A binder for this site had to cover an awkward mixture of chemistry: proline rings that offer nonpolar surface, backbone groups that need hydrogen-bond partners, and basic side chains that are costly to bury without a countercharge. The target was a TIGR03618 family F420-dependent PPOX class oxidoreductase from an unclassified Streptomyces, and the binder was a helical miniprotein of 92 residues. All structures were computed, and every verdict on binding rests on those models rather than on measurement.

Target sequence: MSRRATPGLSAVARSFLTGPRTATLATLRPDDTPHVTPVRFAFDAATGLVRVTTQAGARKARNVAAGGPAARIALCQADGIRWVTLEGRATVTHDPAHLAEAVRRYTERYRTPPHDPPDLVVIEIAVDRALSLNL

Starting binder: MSVFDEIEEILNGLEDQMSEEHREMLMELLRANKHKMSERLKREIKDLLEKAKKGEEGASAVIMDILILLEESGTISEDELEELAAEFFSFF

Predicted complex (target, then binder):
Amino acid sequence: MSRRATPGLSAVARSFLTGPRTATLATLRPDDTPHVTPVRFAFDAATGLVRVTTQAGARKARNVAAGGPAARIALCQADGIRWVTLEGRATVTHDPAHLAEAVRRYTERYRTPPHDPPDLVVIEIAVDRALSLNL
Amino acid sequence: MSVFDEIEEILNGLEDQMSEEHREMLMELLRANKHKMSERLKREIKDLLEKAKKGEEGASAVIMDILILLEESGTISEDELEELAAEFFSFF
């Protein structure tokens, strides 16, 4: 596995991540206890970014915001015995350009735009570590 | 016929793909939240149930995807999503 900011994923693992499956997102609460919840997401293999749209008030968004620039989070997509875990540092933003990109990537993956509540934000994970099994 | 009526019809017809327990739980959940659901969300849920009916997706994957959409839309909270997922898949 690459030690650079962009992990080396096999072609099979990259293909596995392009389907419209959901994943599990792990973040840390301010008291360092884990929060784990199902999400839709998009992975851009060219840039190594994972994007998760959510509401600003959601626990996952607040956990990332509270953790600051050093906070690490993980996302796991699984299908039976096949899985990929993507880990990295994350930010949360409501910047219109970042939201537009997140909407475009989500729509490409799931064939419909994400729901757009008034407080929509995007969690962006800069993936620097990947682990996979049976891929 | 409304989109929600179509959802109910499809769900009632999933006897071969989804357990009676899961169909009843999902029906109860959707009816309880009908007033908060946009027409777009209803169509997305209908499309997911159609995938289960066609065998294109497993029932468990479809249920989880519906729960995620309900949470993303603000129809249910993140906490409610987590509680419902545990209830639907109570093998812990």

In the starting model, binder helix 3 lay along the target loop from T112 to H115, helix 4 crossed the target's P38 to R40, and helix 5 reached its H35, T37 and A58 to K60. Both chains had an arginine at position 40. Each round mutated the incumbent, the best design so far, and was judged against it.

Round 1 made two mutations to the binder, E44Y and L69Q, and the predicted outcome was a steep decline in binding. E44 had hydrogen-bonded to the target's T112 and H115, while L69 had rested against the target's R40. The variant could not be placed reliably, so neither its contacts nor each mutation's share of the loss could be established.

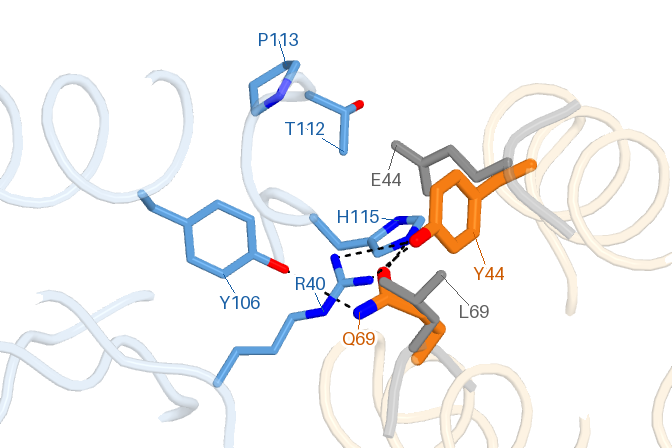
E44Y and L69Q near target R40, T112 and H115, with old side chains gray, new ones orange and target residues blue. Here and below, any dashes link polar atoms that lie close in one sampled model; the text goes by what most predictions agree on, which may be fewer bonds.

Round 2 evaluated R40L, which was predicted to bind far more weakly than the incumbent. Leucine still lay against the target's P113 and H115, but binder E44 traded its hydrogen bond to T112 for a salt bridge with target R40, and binder D65 lost its own bridge to that arginine. Preserving nonpolar contact apparently did not preserve the surrounding polar network.

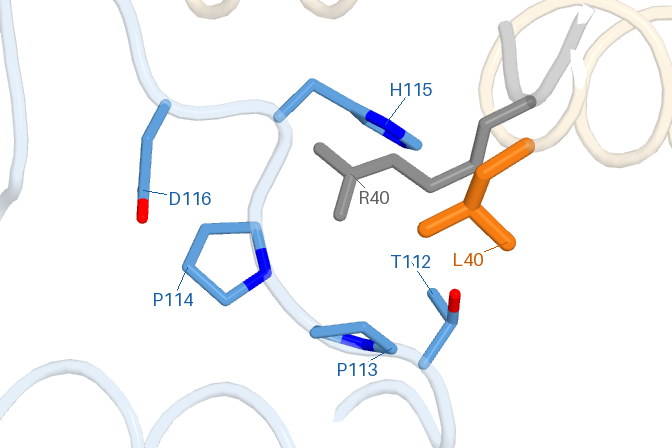
R40L beside the target loop from T112 to D116.

In round 3, incorporating E44Y and D65S sharply reduced predicted affinity. The pair removed the carboxylates that had engaged the target's T112, H115 and R40, and no dependable complex emerged. Serine is short and neutral, an unlikely substitute in a salt bridge, but E44Y had already appeared in a poor variant.

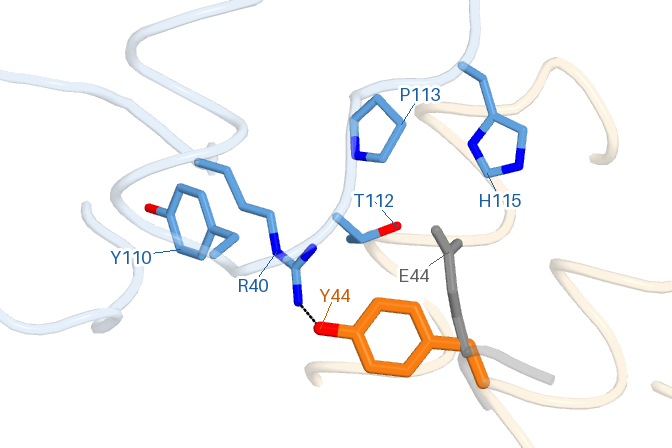
E44Y near target R40, T112 and H115.

With E78A, in round 4, modelled engagement of the target faded greatly and the binder's position became uncertain. E78 had lain against the target's A58 and R59, accepted hydrogen bonds from the backbone of R59 and K60, and formed a salt bridge with K60. Alanine can make none of those polar interactions, so this single mutation suggested that E78 was an anchor.

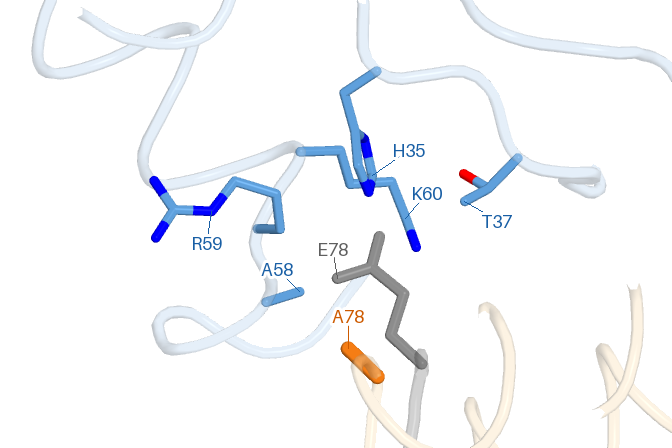
E78A facing target A58, R59 and K60.

Round 5 put R40N and E78R on the binder, and predicted binding was far down, with no trustworthy placement. Asparagine shortened the side chain that had reached the target's P113 and H115, while arginine brought positive charge toward its R59 and K60. Either could have contributed.

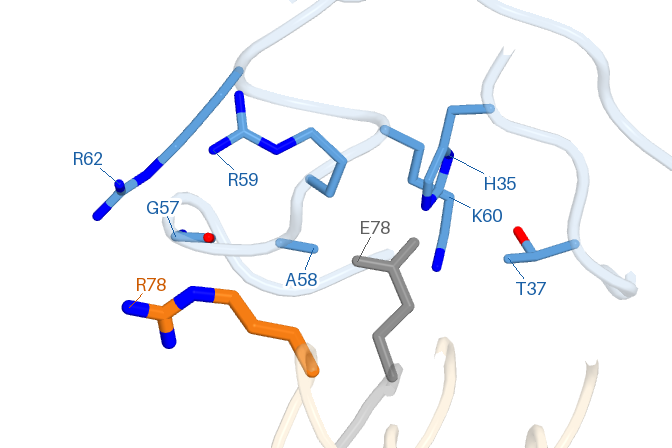
E78R near target A58, R59, K60 and R62.

Round 6 examined E44K with E78Q, and computed binding was greatly diminished. One mutation reversed the charge beside the target's H115, and the other removed the charge paired with its K60. The model again settled on no convincing arrangement.

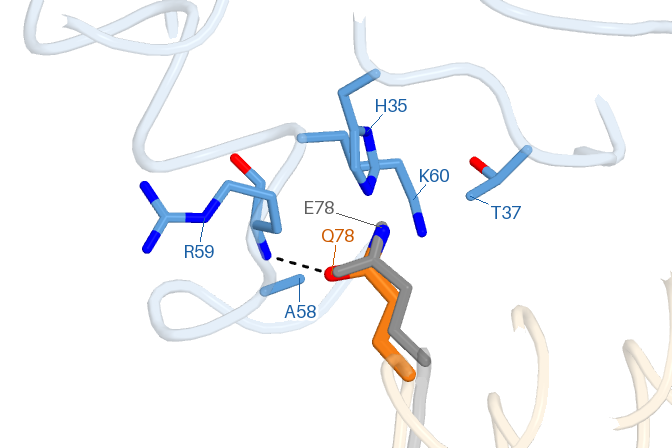
E78Q with target H35, T37 and A58 to K60.

Round 7 introduced L81F, and the result was a large predicted decline. Leucine had sat against the target's P38. Phenylalanine is also nonpolar, but its larger, rigid ring may not have fitted there, an inference that the unreliable model could not confirm.

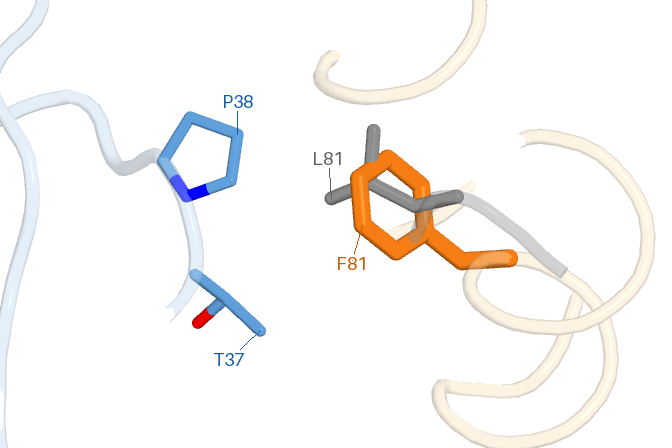
L81F beside target T37 and P38.

Round 8 tested I68V, which was expected to bind about as strongly as the incumbent. Valine, one carbon smaller, kept contact with the target's P38, V39 and R40 but no longer reached T22, and binder E82 lost its hydrogen bond to target T37. The position seemed to tolerate a small trim, but without a gain I68 stayed.

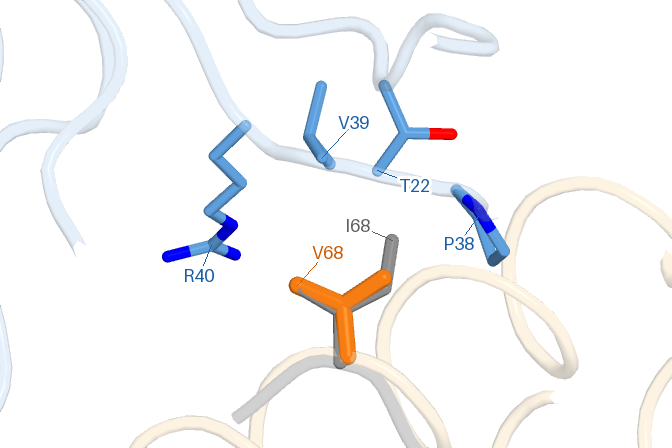
I68V among target T22, P38, V39 and R40.

In round 9, incorporating E78Q alone cut predicted affinity severely and left the docking unresolved. Glutamine has nearly the shape of glutamate and can still accept hydrogen bonds, but it cannot form a salt bridge with the target's K60. Together with E78A, this pointed to a need for the negative charge itself.

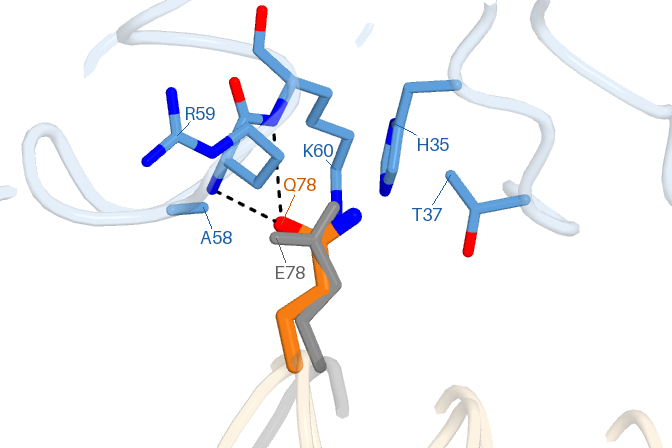
E78Q opposite target A58, R59 and K60.

With K51R and E57F, in round 10, modelled engagement intensified greatly. Neither original binder residue had made a persistent contact with the target. F57, in a binder loop, now lay against the target's P20, while R51 approached the like-charged target R111. An aromatic ring on a proline is a favorable pairing and offered the more plausible explanation, but neither mutation was tested alone. Both passed into the new incumbent.

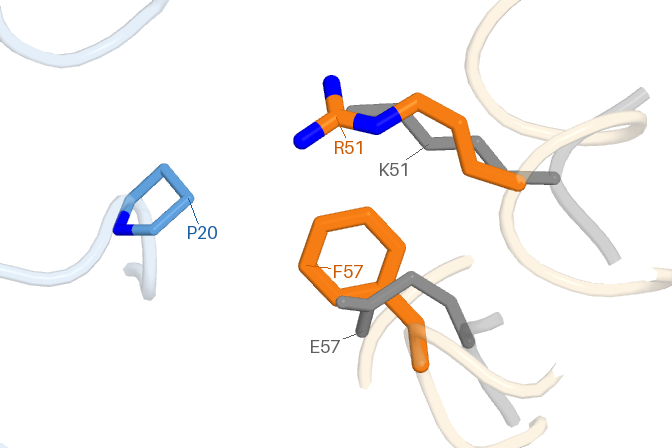
K51R and E57F, shown with target P20.

Round 11 placed E44A and E82Q on the binder, and predicted binding was far below the incumbent's. A44 touched the target's T112 but gave up the hydrogen bond to H115. Q82 bonded to the backbone of target V36 instead of to H35 and T37. Binder R40 also let go of the target loop, so the loss may have been spread across the interface.

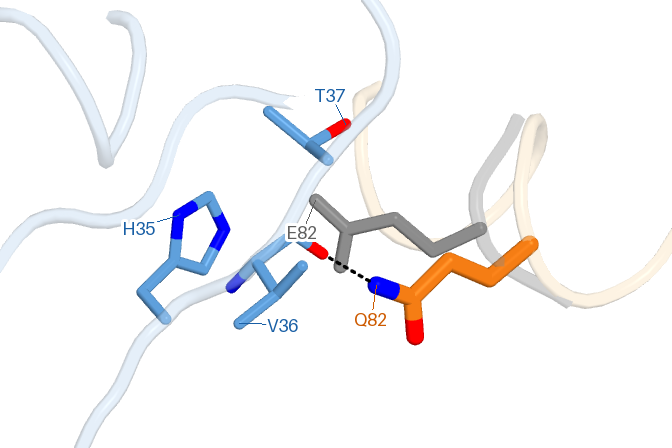
E82Q along target H35, V36 and T37.

Round 12 examined E44Q, and computed binding was much diminished. Glutamine left the target's H115, touching T112 and hydrogen-bonding to the P113 backbone instead. Binder R40 lost its own bond to that backbone, and binder E82 lost its bonds to target H35 and T37. An amide, which donates as well as accepts hydrogen bonds, may have displaced the arginine from its partner.

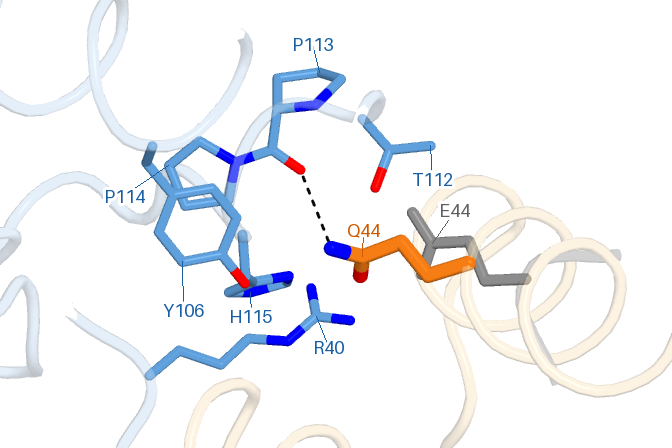
E44Q near target T112, P113 and H115.

Round 13 made the mutation R40L in the newer incumbent, and the predicted outcome was a steep decline. Here the binder's arginine had donated a hydrogen bond to the target's P113 backbone and leaned on H115. Leucine could not make that bond and only grazed H115. Its poor showing in both backgrounds suggested a need for a long, polar side chain.

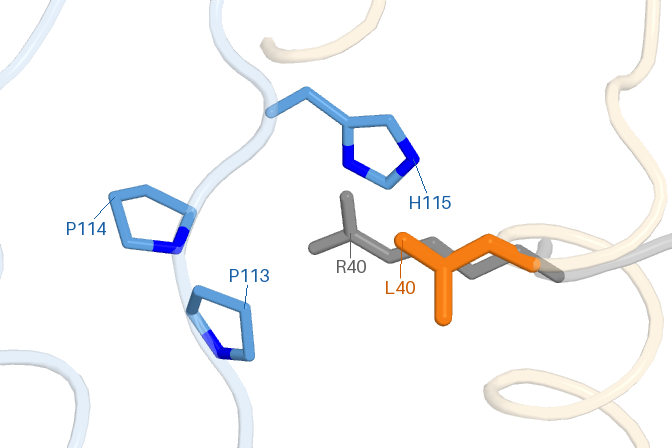
R40L beside target P113, P114 and H115.

Round 14 evaluated D65Q with E78Q, a variant predicted to bind far more weakly. Q65 stayed against the target's T22 and hydrogen-bonded to its R40 and P20 backbone, while Q78 kept only a bond to the R59 backbone. The salt bridges to target R40 and K60 were gone, and neutral hydrogen bonds apparently did not compensate. Since E78Q had been damaging alone, the cost of D65Q remained unknown.

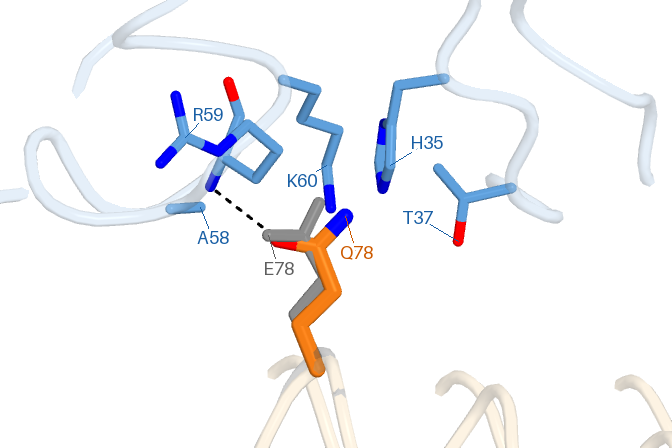
E78Q near target R59 and K60.

In round 15, incorporating L48W greatly reduced predicted affinity. Tryptophan, like leucine, only brushed the target's R40, so its bulk bought no new contact. Binder D65 slipped off target T22, and binder E82 lost its bond to target T37. The large ring may have disturbed the helices, although these modest changes did not explain so large a loss.

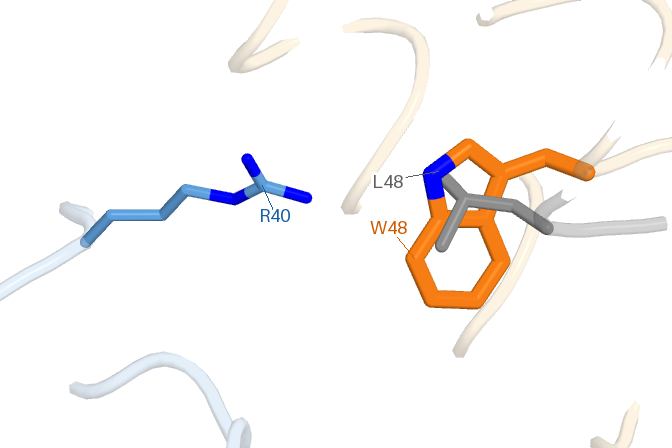
L48W near target R40.

With G74Q, in round 16, modelled engagement of the target strengthened. The glycine, in the loop after binder helix 4, had made only a glancing contact with the target's Q55. Glutamine hydrogen-bonded to Q55 and lay against target P117, probably filling vacant space without sacrificing an existing interaction. This variant became the incumbent.

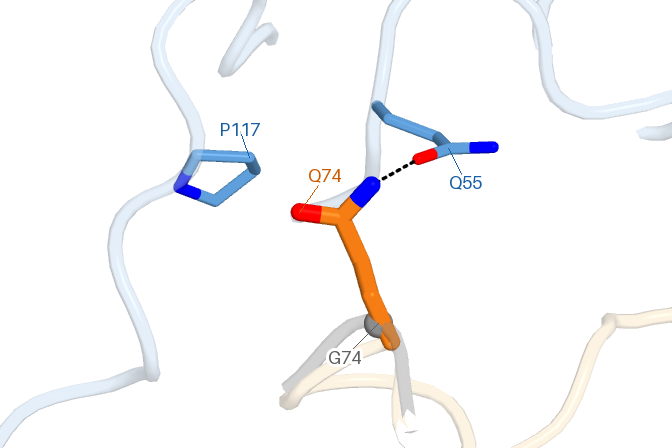
G74Q with target Q55 and P117.

Round 17 put S73G and E82D on the binder, and predicted binding was far down. S73 had touched the target's H115, and E82 had bonded to its H35 and T37. The binder now docked differently, and neither replacement held a lasting contact. Aspartate may have been too short despite keeping the charge, but glycine could also have loosened the end of helix 4.

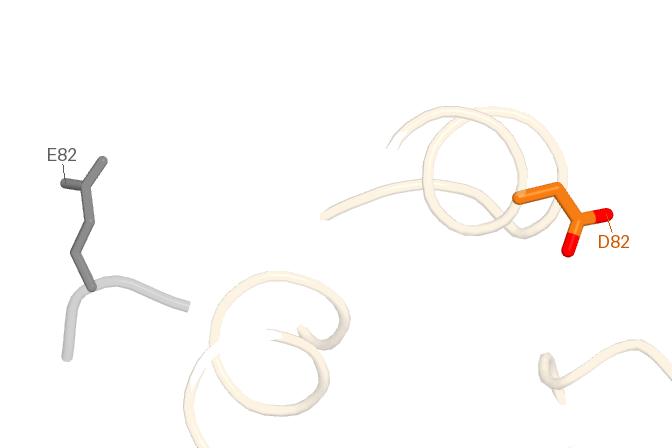
E82D, with the earlier binder superimposed on the variant and no target residue near enough to be drawn.

Round 18 examined M64V, and computed binding was essentially unaffected. Valine met the target's P38 as methionine had, suggesting that a smaller nonpolar side chain sufficed. The incumbent kept M64.

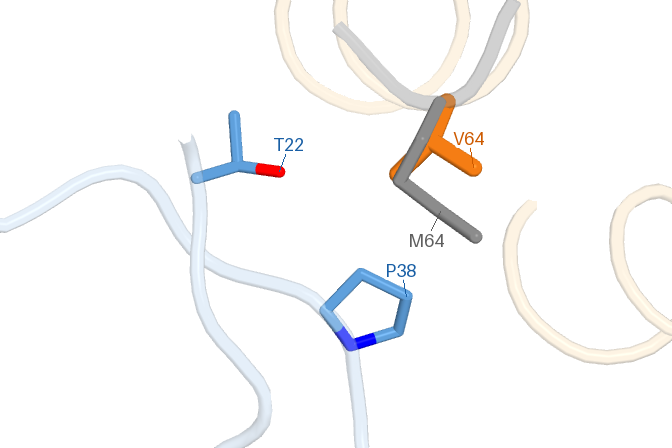
M64V near target T22 and P38.

The best design overall was thus the one from round 16, carrying K51R, E57F and G74Q. Its interface was modelled with confidence, and it was predicted to bind far better than the starting binder.

Final binder: MSVFDEIEEILNGLEDQMSEEHREMLMELLRANKHKMSERLKREIKDLLERAKKGEFGASAVIMDILILLEESQTISEDELEELAAEFFSFF

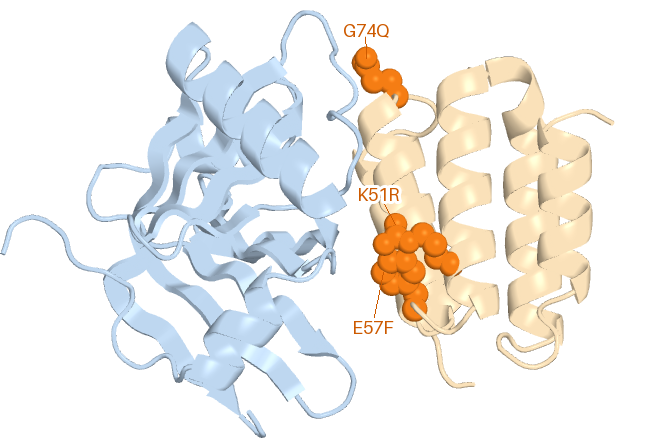
The whole final complex, with the target pale blue, the binder pale orange and the side chains that differ from the start as orange spheres.

The predictions favored a binder that kept its charged contacts and added new ones at the margins. Single mutations made the strongest case for glutamate at binder position 78, facing the target's R59 and K60, and for glutamate at 44 and arginine at 40, holding the target loop from T112 to H115. Binder D65, paired with target R40, and binder E82, bonded to target H35 and T37, also appeared worth keeping, though each was changed only alongside another residue.

Around the target's P38, the models favored aliphatic side chains, accepting valine at binder position 64 or 68 but not phenylalanine in place of L81. The predicted gains came where the binder had made little contact: glutamine at 74 reaching target Q55 and P117, and phenylalanine at 57 against target P20, introduced together with R51. The changes to avoid were neutralizing the anchoring glutamates, even with glutamine, replacing the binder's R40 with leucine, and forcing large aromatic rings into positions 48 and 81.